The target is the anti-sigma factor antagonist from Ectothiorhodospiraceae (possibly one domain of it), and the binder is a 73-residue minibinder.

Target sequence: MPLTTSYSDEDGELIIRISGQFDFGLHRDFRDAYRNATGVRRFVVDLADTEYMDSSALGMLLLLREHAESHSSQVELRNVSGELERILRIANFHQLFPMRN

Starting binder: GKEEAEKYQKKGDELKEKYNLDVDIKVDYDEEEDLYEVLVVGKDDEGEEFEIGGKTDDEDDVKILVKYVKNLN

Everything below is computed, not measured: a structure prediction model supplies the poses, and its interface score, not an assay, decides whether a variant counts as better or worse.

### Variant 1: p.Glu48Trp + p.Gly53Leu

Computed binding went down, and the starting design remained the running best. Both mutations sit on the binder's third strand. Glu48 had formed a salt bridge with target Arg86 and rested against target Ile90; Trp48 held no steady contact. Gly53 had paired backbone to backbone with target Ser55 and Gly59, and Leu53 kept only the Ser55 bond. The binder's Asp61 also lost its salt bridge with target Arg31. The likely reason is this net loss of polar contacts, though the two mutations can't be separated.

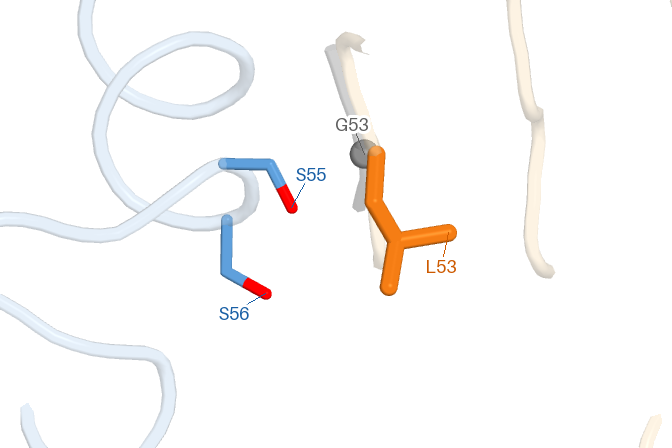
Close-up of p.Gly53Leu near target Ser55 and Ser56, with the old side chain gray, the new one orange and the target's residues blue. Only one of the repeated predictions is pictured each time, with dashes for its possible hydrogen bonds; the text follows the consensus of the predictions, so the two can differ.

### Variant 2: p.Leu35Val + p.Glu49Tyr

This pair is expected to be a weaker binder than the starting design, which stayed the running best. Leu35, on the second strand, had covered target Phe24, a contact that the shorter Val35 did not keep. Glu49, on the third strand, had only grazed target Ile90, and Tyr49 found nothing steady there. Neighboring Glu48 lost its salt bridge with target Arg86 as well. Val's smaller greasy surface may explain the lost Phe24 contact, but the drop belongs to the pair.

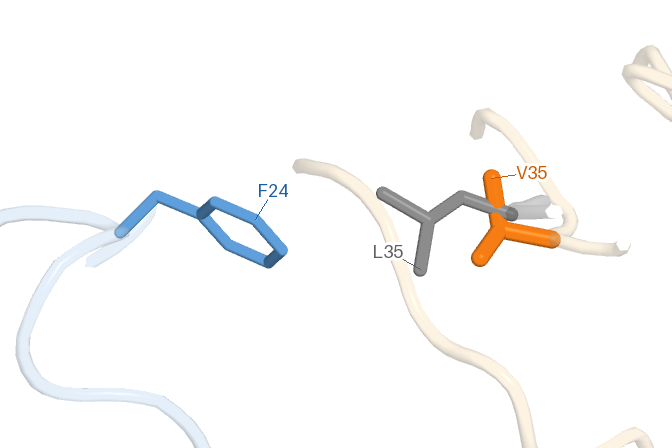
Close-up of p.Leu35Val beside target Phe24.

### Variant 3: p.Glu48Tyr + p.Ile52Leu

The combination was computed to be strongly unfavorable, so the starting design was kept. Before the change, Glu48 paired with target Arg86 and touched target Ile90, while Ile52, further along the same strand, filled a greasy patch made by target Leu58, Leu62 and Phe93. Afterwards the model could not place the binder with confidence, so there are no new contacts worth reading. Tyr cannot replace Glu's negative charge opposite Arg86, which may have contributed; the contacts can't say how much.

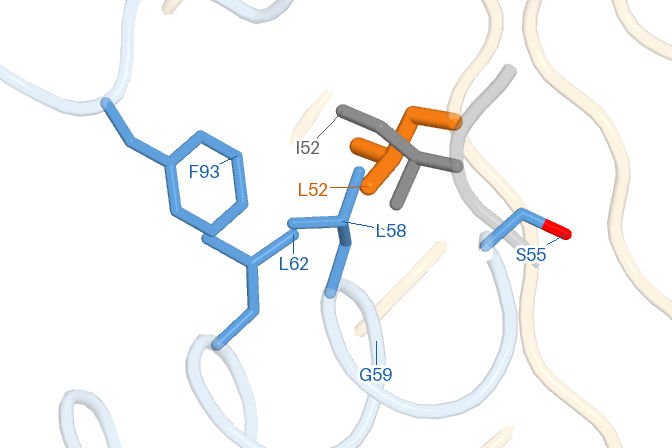
Close-up of p.Ile52Leu with target Ser55, Leu58, Gly59, Leu62 and Phe93.

### Variant 4: p.Glu48Leu + p.Glu51Arg

Computed binding fell, and the running best did not change. Leu48 still rested on target Ile90 but gave up the salt bridge with target Arg86, as an uncharged side chain must. At position 51, also on the third strand, Glu and Arg alike made only slight contact with target Ser55 and Leu58. The missing charge pair is a plausible cause, but the charge reversal at 51 came along with it and could matter too.

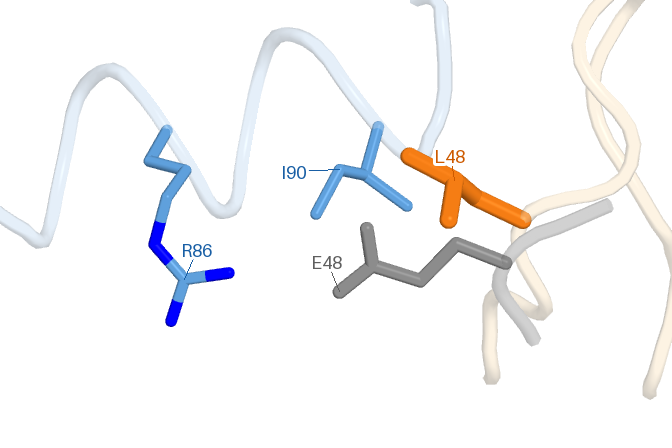
Close-up of p.Glu48Leu near target Arg86 and Ile90.

### Variant 5: p.Asp57Gln + p.Tyr68Ile

Here the predicted loss was large, and the starting design carried on as the running best. Asp57, in the loop after the third strand, had formed salt bridges with target Arg28 and Arg31. Tyr68, on the second helix, had lain against target Leu62 and Leu96. The new variant had no reliable predicted pose, so its contacts are unknown. Gln is neutral and cannot form those salt bridges, and Ile lacks Tyr's aromatic ring; either change, or both, may be responsible.

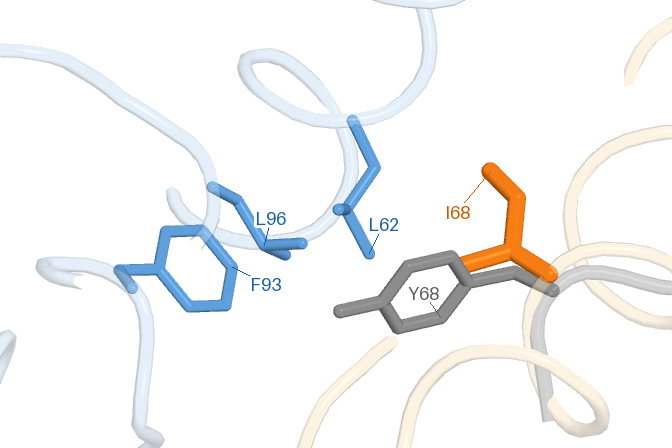
Close-up of p.Tyr68Ile with target Leu62, Phe93 and Leu96.

### Variant 6: p.Lys55Arg

This single mutation left computed binding essentially level, and it was not carried forward. Lys55, on the third strand, lies along target Phe24, and Arg55 did the same. Asp57 lost its salt bridge with target Arg28 but kept the one with Arg31. The flat result probably reflects how alike the two residues are: both are long and positively charged.

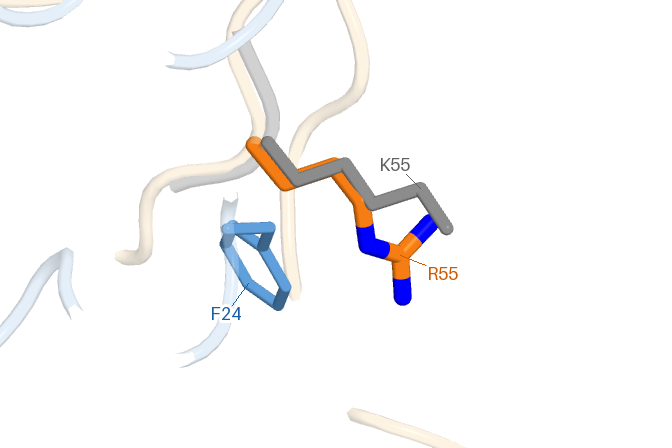
Close-up of p.Lys55Arg against target Phe24.

### Variant 7: p.Glu48Lys + p.Ile52Leu

The pair is expected to be a weaker binder, so the starting design held its place. Lys48 made no steady contact, where Glu48 had reached both target Arg86 and Ile90. Leu52 stayed against target Leu62 and Phe93 but lost Leu58. Asp61's salt bridge with target Arg31 disappeared too. Putting a positive Lys near a positive Arg is likely to be unhelpful, though the change at 52 may share the blame.

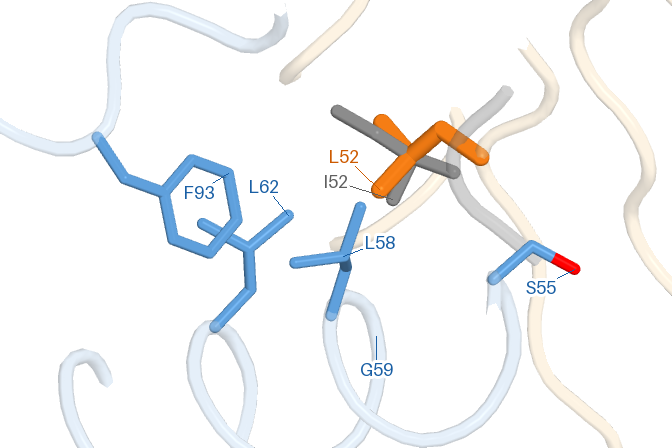
Close-up of p.Ile52Leu in this variant, with target Ser55, Leu58, Gly59, Leu62 and Phe93.

### Variant 8: p.Asp61Glu

Computed binding went up, and this variant became the running best. Residue 61 is on the second helix. Asp61 had made a salt bridge with target Arg31 and touched target Leu63; Glu61 kept both and added a hydrogen bond to target His27. Glu48's salt bridge with target Arg86 was absent from this pose, yet the result still improved. Glu carries the same charge on a longer side chain, which probably helps it serve Arg31 and His27 together.

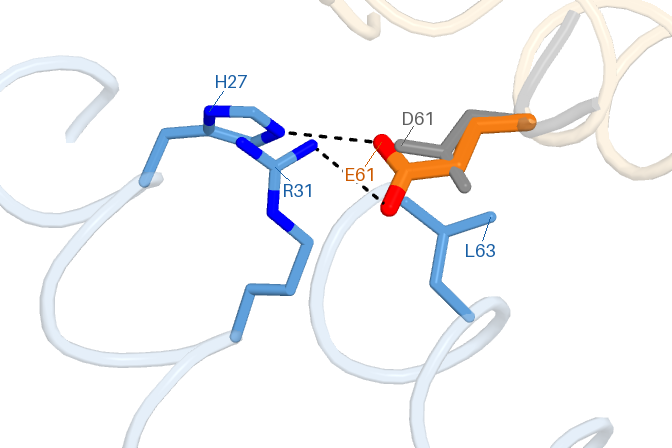
Close-up of p.Asp61Glu with target His27, Arg31 and Leu63.

### Variant 9: p.Lys11Glu + p.Gly54Leu

This pair was computed to be favorable and replaced the running best. Residue 11, on the first helix, had no steady target contact before or after. Gly54, on the third strand, had none either, but Leu54 settled against target Leu63. In exchange, the binder's Leu65 lost its contacts with target Gly59, Leu62 and Leu63. The new greasy contact at 54 is the visible gain, but the charge swap at 11 was never tested apart from it.

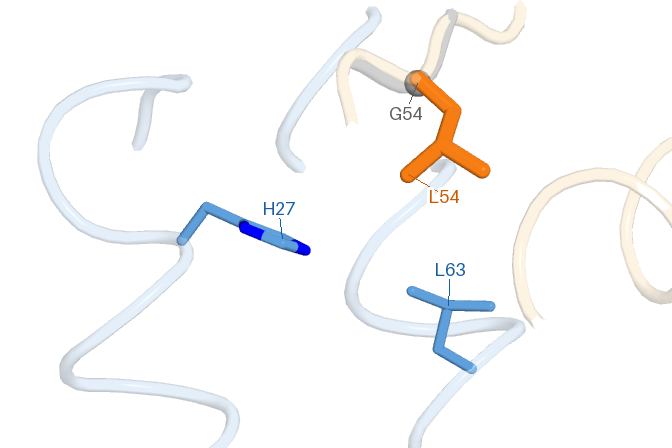
Close-up of p.Gly54Leu near target His27 and Leu63.

### Variant 10: p.Glu51Ser + p.Leu54Phe

Predicted binding dropped sharply, and the running best, with Leu54, was retained. Ser51 grazed target Ser55 and Leu58 much as Glu51 had. Phe54 touched far more than Leu54 did: target His27, Ser56, Gly59, Met60 and Leu63. Meanwhile Ile52 lost target Leu62, and Gly53's backbone still hydrogen-bonded to Ser55, but no longer to that residue's backbone. Phe's bulk may have disturbed these neighbors, although the mutation at 51 can't be ruled out.

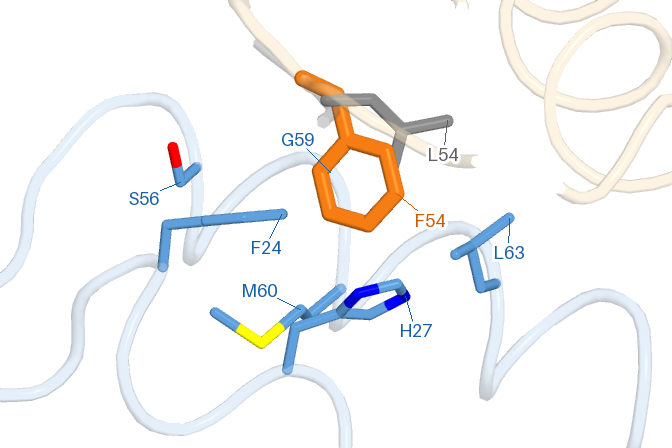
Close-up of p.Leu54Phe with target Phe24, His27, Ser56, Gly59, Met60 and Leu63.

### Variant 11: p.Ile52Trp + p.Glu61Ile

The model computed this one to be very unfavorable, and the running best stood. Ile52 had been in contact with target Leu58, Leu62 and Phe93. Glu61 had its salt bridge with target Arg31, its hydrogen bond to His27 and its contact with Leu63. No trustworthy pose came back, so the new contacts are unknown. Ile61 has no charge to offer Arg31, and Trp52 is much larger than Ile; both are reasonable suspects.

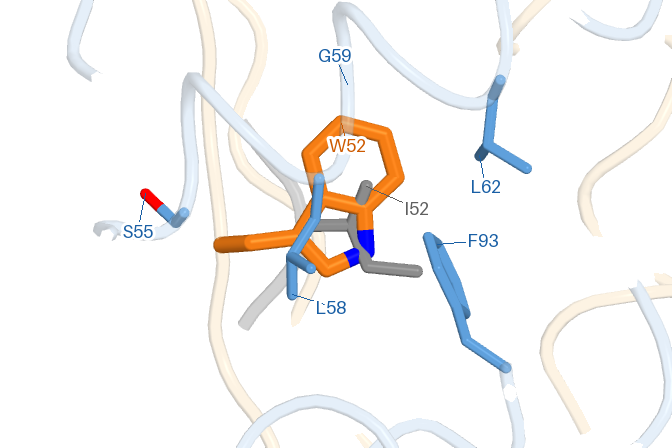
Close-up of p.Ile52Trp, laid onto the earlier design's pose, with target Ser55, Leu58, Gly59, Leu62 and Phe93.

### Variant 12: p.Glu49Asp + p.Ile52Val

Computed binding went down, leaving the running best in place. Asp49 lost even the slight touch Glu49 had on target Ile90. Val52 kept target Leu58 but lost Leu62 and Phe93. There were gains elsewhere: Ile64 met target Leu62, while Tyr68 touched Phe93 and hydrogen-bonded to the backbone of Ala91. They did not make up the difference. Val's smaller side chain probably fills the greasy patch less well.

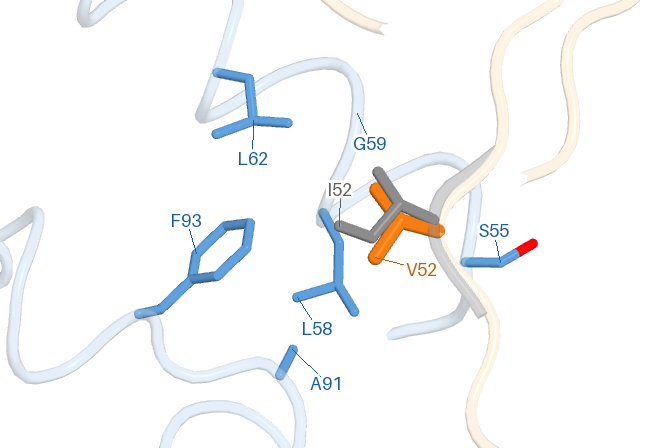
Close-up of p.Ile52Val with target Ser55, Leu58, Gly59, Leu62, Ala91 and Phe93.

### Variant 13: p.Val40Leu + p.Gly42Ser

This variant is expected to be a stronger binder, and it took over as the running best. Both positions are on the second strand, and neither had a steady target contact before or after mutation. The recorded change was elsewhere: Leu65, on the second helix, regained target Gly59 and Leu62. Any effect of the mutations must be indirect, and the contacts don't show how it arises or which mutation matters.

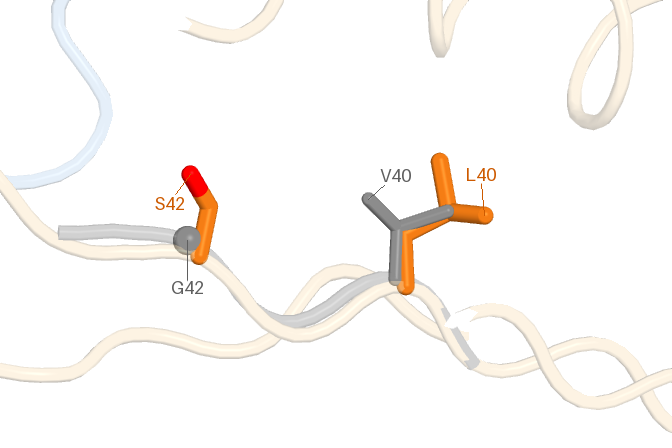
Close-up of p.Val40Leu and p.Gly42Ser, with no target residue close enough to be drawn.

### Variant 14: p.Glu48Met

On its own, this mutation made almost no difference to computed binding, and Glu48 was kept. Met48 gave up the salt bridge with target Arg86 and only brushed target Ile90. Losing a charge pair without a clear penalty suggests that this salt bridge contributes little by itself in the model, perhaps because Met's greasy side chain is tolerated beside Ile90.

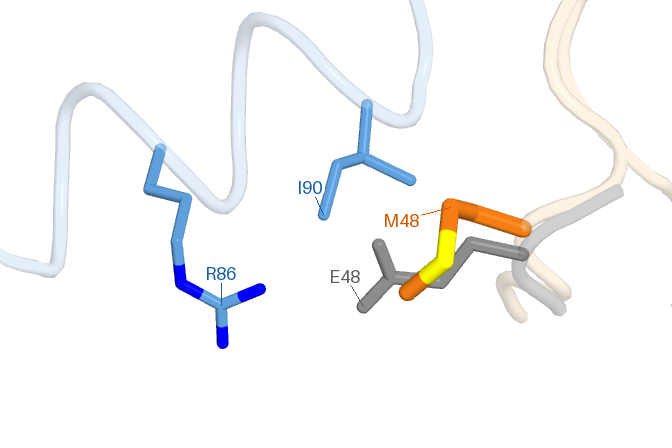
Close-up of p.Glu48Met near target Arg86 and Ile90.

### Variant 15: p.Lys55Arg + p.Thr56Ala

The predicted drop was large, and the running best was unchanged. Arg55 stayed against target Phe24, as Lys55 had. Thr56, at the end of the third strand, had lightly touched target His27 and Arg31; Ala56 lightly touched Phe24 instead. Glu48's salt bridge with Arg86 also vanished. Since Arg55 alone was neutral in an earlier background, Thr56 is the likelier culprit, but such slight contacts don't really explain so big a fall.

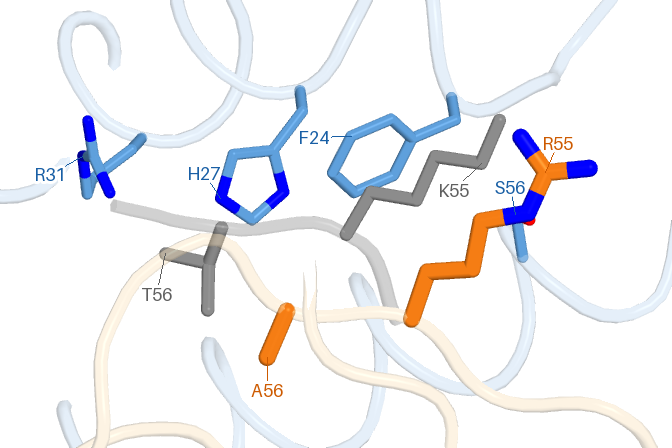
Close-up of p.Lys55Arg and p.Thr56Ala with target Phe24, His27, Arg31 and Ser56.

### Variant 16: p.Glu61Leu + p.Tyr68Arg

Computed binding went down steeply, so the running best stayed. Glu61 had served target Arg31, His27 and Leu63, and Tyr68 had covered target Leu62 and Leu96. The model gave no dependable pose for the variant. Leu61 cannot pair with Arg31, and Arg68 places a charge where an aromatic ring had met greasy residues. Both plausibly hurt, in unknown shares.

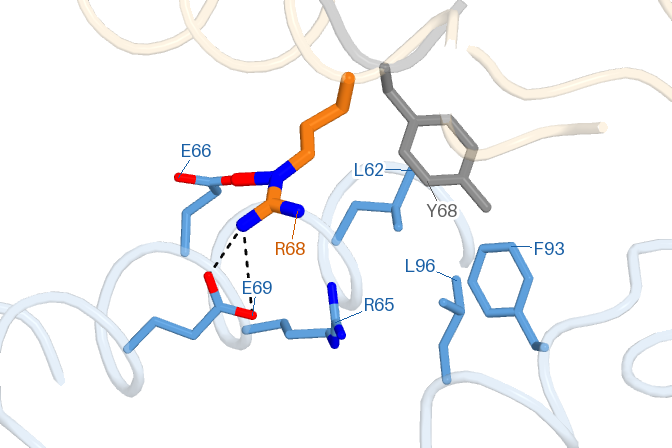
Close-up of p.Tyr68Arg with target Leu62, Arg65, Glu66, Glu69, Phe93 and Leu96.

### Variant 17: p.Gly53Asn + p.Ile64Tyr

The pair was computed to be unfavorable, and the running best was not replaced. Asn53 kept the backbone pairing with target Ser55, touched that residue and added a hydrogen bond to Ser56. Tyr64, on the second helix, kept target Leu63 and Glu66 and gained Leu62. Leu65, however, lost Gly59 and Leu62. Bulkier side chains may have displaced Leu65, but the contacts alone don't settle why the total got worse.

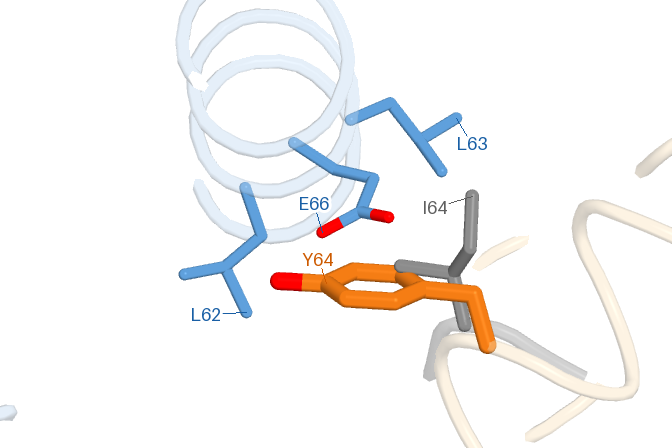
Close-up of p.Ile64Tyr with target Leu62, Leu63 and Glu66.

### What this target wants from a binder

The overall best is the variant 13 design, which carries p.Lys11Glu, p.Val40Leu, p.Gly42Ser, p.Gly54Leu and p.Asp61Glu, and its computed binding is far better than the start's.

Final binder: GKEEAEKYQKEGDELKEKYNLDVDIKVDYDEEEDLYEVLLVSKDDEGEEFEIGLKTDDEDEVKILVKYVKNLN

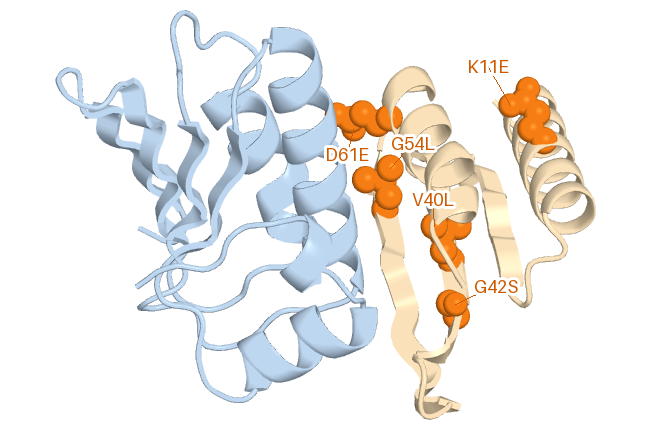
The whole final complex, with the target pale blue, the binder pale orange and the side chains that differ from the start shown as orange spheres.

The predictions favor a negative residue at 61, facing target Arg31 and His27. Glu beat Asp in a clean single test, while greasy replacements came out far worse, though always with a partner mutation. They also favor Ile at 52 against target Leu58, Leu62 and Phe93: Leu, Val and Trp all appeared in losing pairs. Leu at 54 looks useful against target Leu63, and Phe there looks risky. Keep Tyr68 over Leu62 and Leu96, Asp57 near Arg31, and Gly53 beside Ser55; none of these was tested alone.

Position 48 is more forgiving. Met matched Glu, so the Arg86 salt bridge seems optional, although Trp, Tyr, Leu and Lys all sat in losing pairs. At 55, a long positive residue suits Phe24, and Lys or Arg will do. Above all, avoid judging by contact number: Phe54 gained contacts and fared far worse, while the changes at 40 and 42 touched nothing and helped.